Engineer: The target is an RHS repeat protein from a Deltaproteobacteria bacterium: MEETGLEVLLEELEMRYEYDATGRIAGTRNGGILPRFVLGRSREGCLWRFRVDLPAESLKAISRLAGREKGFPIETVGSPRPPERLVMIERLLSQNGVAARARREDVTRGGVSVAELWIID

The starting minibinder is: MREFARLIEKDSKTPEDGKKDLELVVRVLNPESVRELQRAIAAEGDTELLNILLEVISEIAAE

Folding the sequences together gives this model.
């Protein structure tokens, strides 16, 4: 069965987090900090998730920005440049009193990088 | 904010797109950050987008 980068991102997000009825992050499956925002990026495009407690205005603004991010080829040498709109997303999240900075995690299958996650706690 | 102003100019194919982008952002940003955005758009020389931002600020203030 062939698996796209988007399918890999969906599996990874499901493995990491528990979601409420509206699809927002409500818990973690393996402990750890519950992120405010996660952006997954693959060759085919991006997926993203919000924590349950984010204000509706933030969801609207950030969804518009995240929806414009394009996918990219995954390279084996050097990390790809961060998503162009990520800095603004950090800025928008910081408006609610807690500083926001994204960190990158690689998503691999069979030892090969197939996607990435950018996580804002 | 300069980089964000450039992204709006790049991404907004119509004045309506630009207005929606600015409305969503202005509703989230604090006043100091809105002024910073205003200055950044002015520095880019985009008079049309600047006028749209000023309209958005006025409309939100009147709510």

Analyst: All structures and binding outcomes here are predictions, with no experiment behind them.

Engineer: What happens with Asp17→Glu, Lys20→Glu, Leu24→Asp and Leu29→Met in the binder?

Analyst: The design ranks far lower than the start, with no reliable pose. Originally, Asp17 and Lys20 meet target Arg64, Leu29 touches target Met88 and Leu92, and Leu24 lies against target Lys60, Ala61 and Arg64. Burying a charge at 24 may be costly, but no swap is isolated.

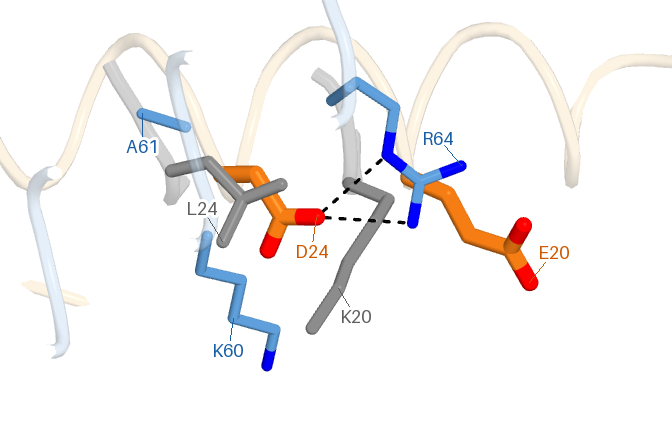
Leu24→Asp and Lys20→Glu near target Lys60, Ala61 and Arg64, with old side chains gray, new ones orange and target residues blue. Only one of the repeated predictions is pictured each time, with dashes for its possible hydrogen bonds; the discussion ignores those that don't recur across predictions.

Engineer: What about Leu7→Phe with Arg27→Gly?

Analyst: They are predicted to diminish binding sharply. Leu7, in helix 1, rests on target Glu84 and Arg85, while Arg27 only grazes target Glu57. The new placement is uncertain; the ring may fit poorly, or glycine may loosen helix 2.

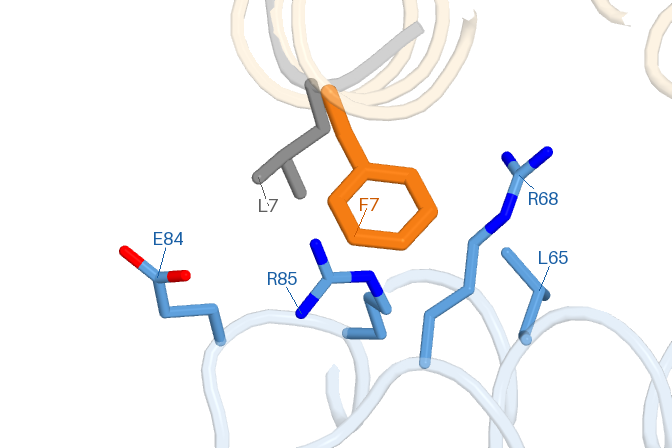
Leu7→Phe overlaid on the earlier pose, near target Leu65, Arg68, Glu84 and Arg85.

Engineer: And Leu7→Phe with Lys10→Glu, Asp17→Leu and Asp21→Ser?

Analyst: This is expected to be a weaker binder, and it docks unconvincingly. Lys10 normally pairs with target Glu84, Asp17 with target Arg64, and Asp21 with target Arg64 and Arg68. Reversing one charge and removing two presumably forfeits those salt bridges.

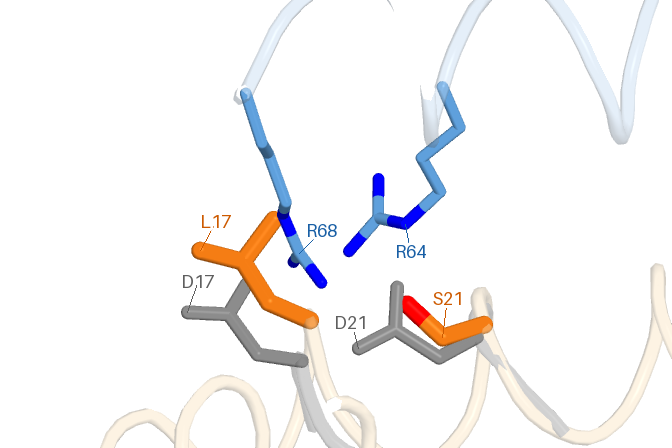
Asp21→Ser and Asp17→Leu overlaid on the earlier pose, near target Arg64 and Arg68.

Engineer: How do Lys10→Arg and Ser33→Asp fare?

Analyst: The pair ranks higher and becomes the best design so far. In helix 3, Ser33's hydrogen bond to target Arg91 gives way to an Asp33 salt bridge, plus a hydrogen bond to target Gln95. Arg10 keeps the bridge to target Glu84 but sits near the target's positive Arg85. Asp33 seems the likelier contributor.

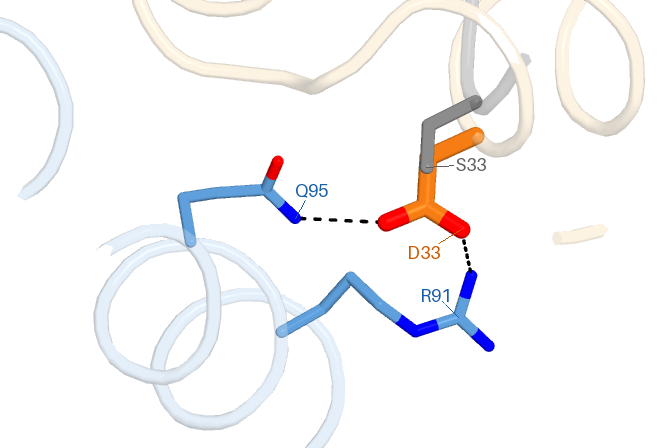
Ser33→Asp beside target Arg91 and Gln95.

Engineer: From there, what do Asp17→Glu and Glu36→Lys do?

Analyst: They are expected to reduce affinity greatly, leaving no trustworthy pose. Glu36 pairs with target Arg91, which lysine would probably repel. Lengthening Asp17 could also upset its bridge to target Arg64.

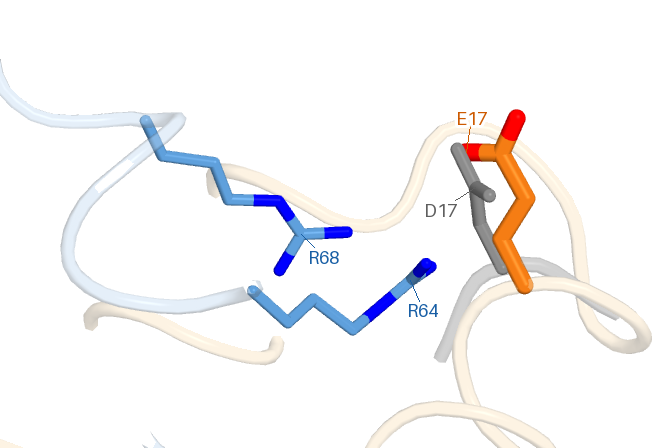
Asp17→Glu beside target Arg64 and Arg68.

Engineer: What about Phe4→Val and Leu29→Val?

Analyst: That design ranks lower. Phe4 covers target Leu65 and Met88, and Leu29, in a loop, covers target Met88, Leu92 and Gln95. The pose changes and neither valine holds a lasting contact, suggesting they are too short for this hydrophobic patch.

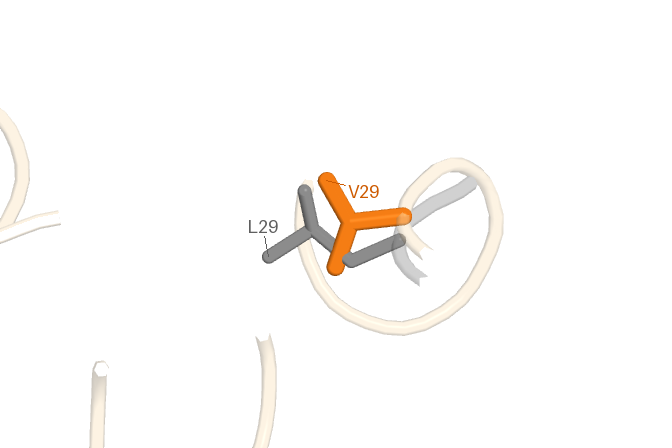
Leu29→Val with the old binder overlaid on the new pose and no target residue close enough to draw.

Engineer: And Lys20→His, Arg27→Trp, Asp33→Met and Glu36→Asp?

Analyst: Together they are predicted to diminish binding. Asp33 and Glu36 both bridge to target Arg91, so removing one acid and shortening the other plausibly weakens that grip. Without a dependable pose, the effects of the rings at 20 and 27 are unclear.

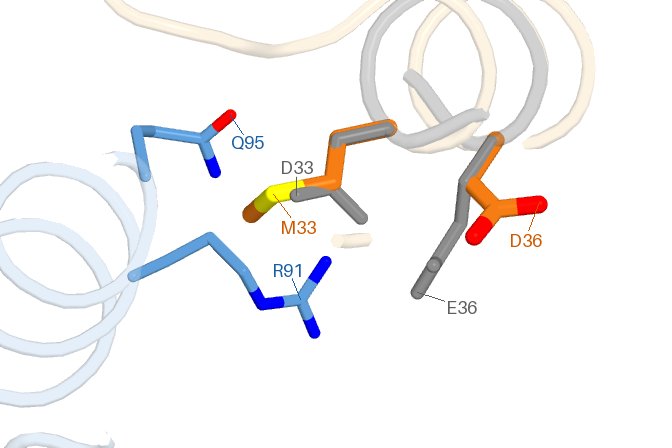
Asp33→Met and Glu36→Asp overlaid on the earlier pose, near target Arg91 and Gln95.

Engineer: What comes of Arg10→Lys with Thr47→Asp?

Analyst: It ranks far higher, and both swaps carry forward. The contacts don't explain why: lysine, like arginine, pairs with target Glu84 near target Arg85, and position 47, in helix 4, has no stable target contact either way. Extra negative charge might suit this arginine-rich site.

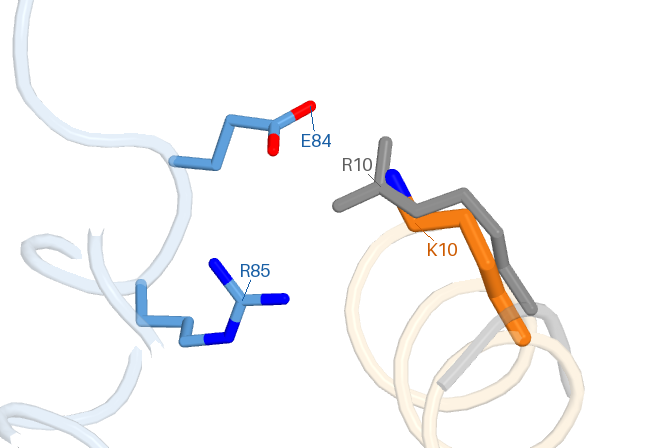
Arg10→Lys beside target Glu84 and Arg85.

Engineer: How about Lys13→Glu and Lys20→Glu?

Analyst: Predicted binding is essentially unchanged, so neither is kept. Glu20 adds a salt bridge to target Arg64, which Lys20 merely leans on, but binder Asp11 loses its bridge to target Arg68. These may cancel. Loop position 13 stays off the interface.

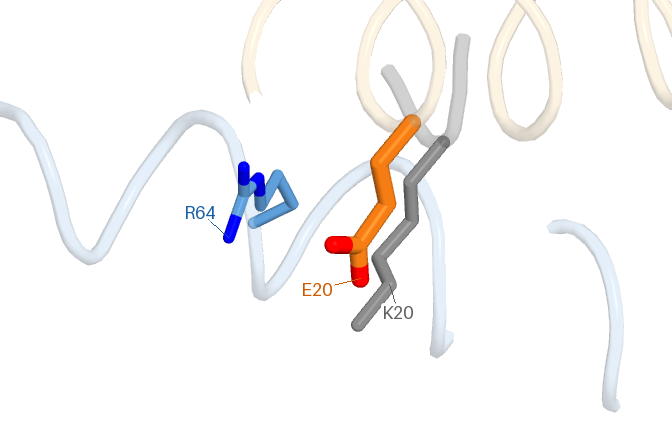
Lys20→Glu beside target Arg64.

Engineer: And Leu7→Gln with Lys13→Glu?

Analyst: This is expected to be a much weaker binder, with no settled pose. Glu13 also appears in the preceding, neutral design, so suspicion falls on Gln7. A polar amide may substitute poorly for leucine against the carbon stems of target Glu84 and Arg85.

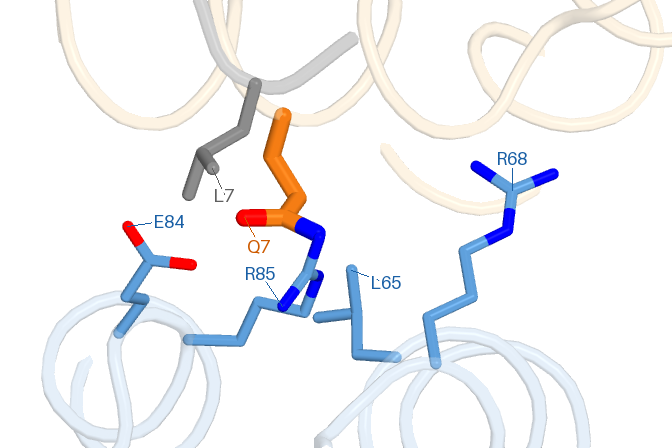
Leu7→Gln overlaid on the earlier pose, near target Leu65, Arg68, Glu84 and Arg85.

Engineer: What do Phe4→Leu and Glu36→Lys give?

Analyst: They are expected to reduce affinity steeply, and docking is uncertain. Lys36 again replaces an acid facing target Arg91, making repulsion a plausible cause. Leucine may also cover target Leu65 and Met88 less fully than the ring.

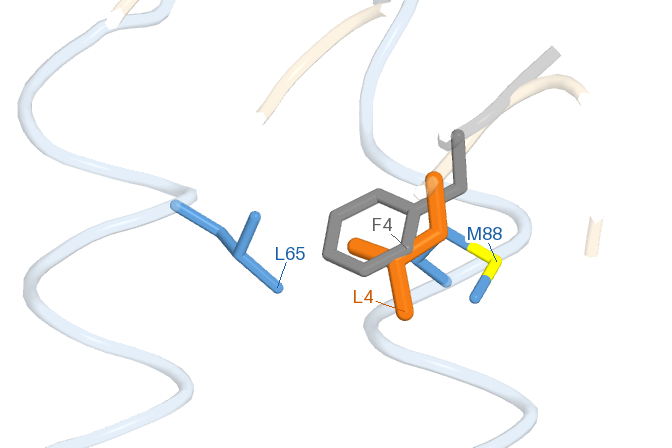
Phe4→Leu beside target Leu65 and Met88.

Engineer: What about Lys13→Glu, Lys20→Glu, Val34→Ile and Asp46→Asn?

Analyst: These are predicted to boost binding, and all four join the best design so far. Glu20 bridges to target Arg64, and this time binder Asp11 keeps its bridge to target Arg68 and adds a backbone hydrogen bond. Binder Val25 also gains contact with target Leu92. Since the glutamates alone are neutral, Ile34 or Asn46 may help indirectly, though neither steadily touches the target.

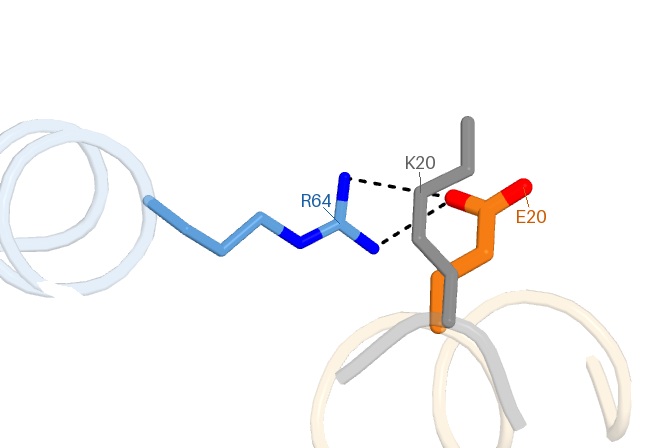
Lys20→Glu next to target Arg64.

Engineer: How do Val25→Gln and Asp33→Glu fare?

Analyst: The design ranks far lower and lacks a credible pose. Val25 nestles against target Met88 and Leu92, probably poor surroundings for glutamine. Glu33 preserves the charge, but its length may spoil aspartate's fit with target Arg91 and Gln95.

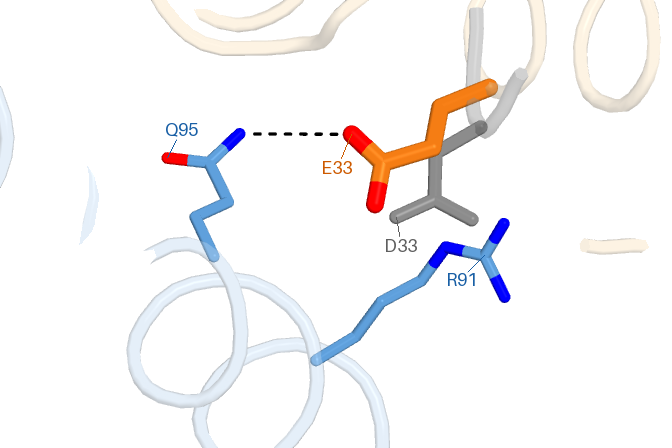
Asp33→Glu beside target Arg91 and Gln95.

Engineer: And Asp21→Asn with Leu29→Tyr?

Analyst: They are predicted to diminish binding markedly. Asn21 offers only a hydrogen bond to target Arg64, where aspartate bridges to target Arg64 and Arg68. Tyr29 still touches target Leu92, but trades packing against target Met88 and Gln95 for a hydrogen bond to that methionine's backbone. Binder Phe4, Asp11 and Asp17 also lose interactions, suggesting the disturbance spreads.

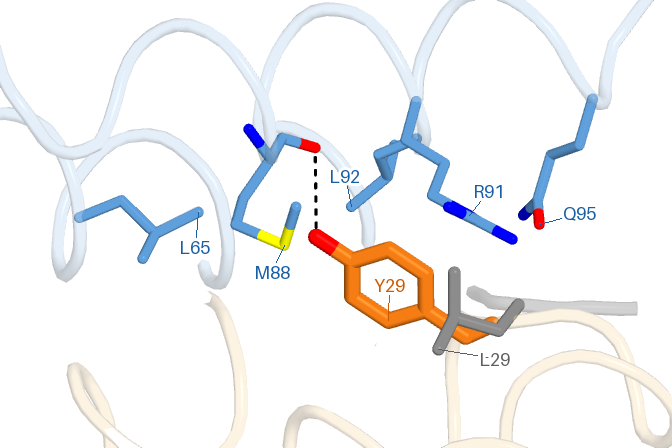
Leu29→Tyr among target Leu65, Met88, Arg91, Leu92 and Gln95.

Engineer: What about Leu7→Gln with Ala40→Gly?

Analyst: A much weaker binder is expected, with its placement unresolved. Gln7 again accompanies a large drop, hinting that leucine's fit against target Glu84 and Arg85 matters. Ala40 lies outside the interface, though glycine could destabilize helix 3.

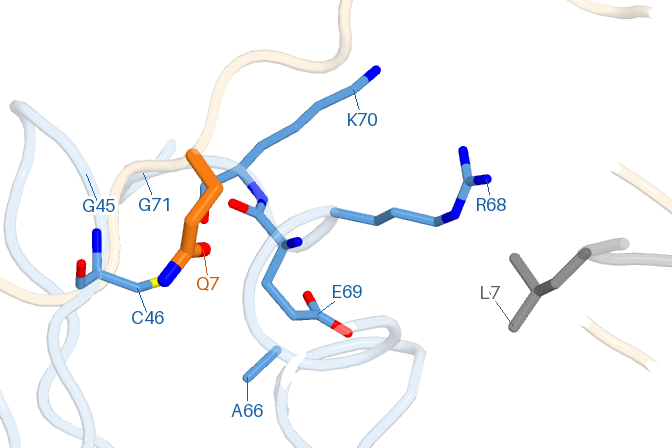
Leu7→Gln overlaid on the earlier pose, with target residues including Ala66, Arg68, Glu69 and Lys70.

Engineer: And Lys10→Ser, Asp11→Glu, Asn30→Asp and Glu36→Asp?

Analyst: That ranks far lower, with no clear pose. Serine cannot form the salt bridge to target Glu84. The subtler swaps may disturb Asp11's bridges to target Arg68 and Arg85, Asn30's hydrogen bonds to target Gln95, and Glu36's reach to target Arg91. Their shares can't be separated.

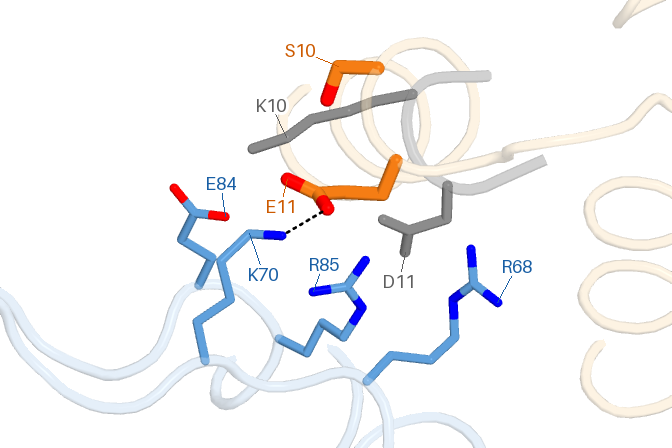
Asp11→Glu and Lys10→Ser near target Arg68, Lys70, Glu84 and Arg85.

Engineer: Which design is best overall?

Analyst: The one carrying Lys13→Glu, Lys20→Glu, Ser33→Asp, Val34→Ile, Asp46→Asn and Thr47→Asp, which ranks far higher than the start: MREFARLIEKDSETPEDGKEDLELVVRVLNPEDIRELQRAIAAEGNDELLNILLEVISEIAAE

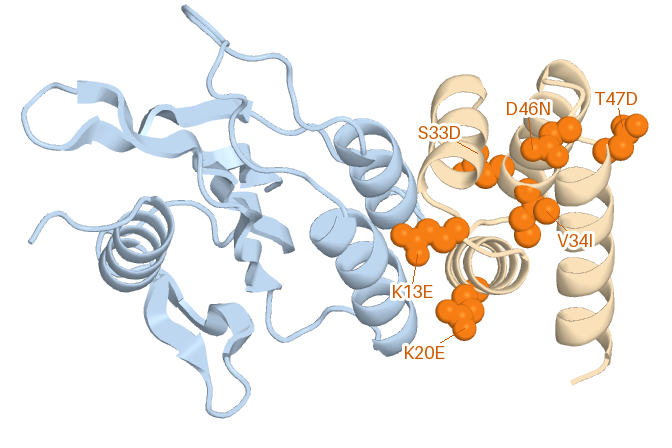
The final complex, with the target pale blue, the binder pale orange and side chains that differ from the start as orange spheres.

Engineer: What does this target want from a binder?

Analyst: The predictions favor acids facing its arginines: binder Asp11 for target Arg68 and Arg85; binder Asp17, Glu20 and Asp21 around target Arg64; and binder Asp33 and Glu36 for target Arg91. Binder Lys10 complements target Glu84, and binder Asn30 hydrogen-bonds to target Gln95.

They also favor well-fitted nonpolar side chains. Binder Met1, Phe4, Val25, Val28 and Leu29 cover the patch formed by target Leu65, Met88 and Leu92, while binder Leu7 and Leu24 rest around target Arg85 and Ala61, respectively. Outside the interface, Ile34, Asn46 and Asp47 accompany gains for uncertain reasons.

Because the swaps come in groups, the cautions are inferences: avoid polar residues at 7, 24 and 25, aromatic rings at 7 and 29, smaller side chains at 4 and 29, a neutral residue at 21 and a positive one at 36. Don't assume aspartate and glutamate are interchangeable, since every design exchanging them ranks lower.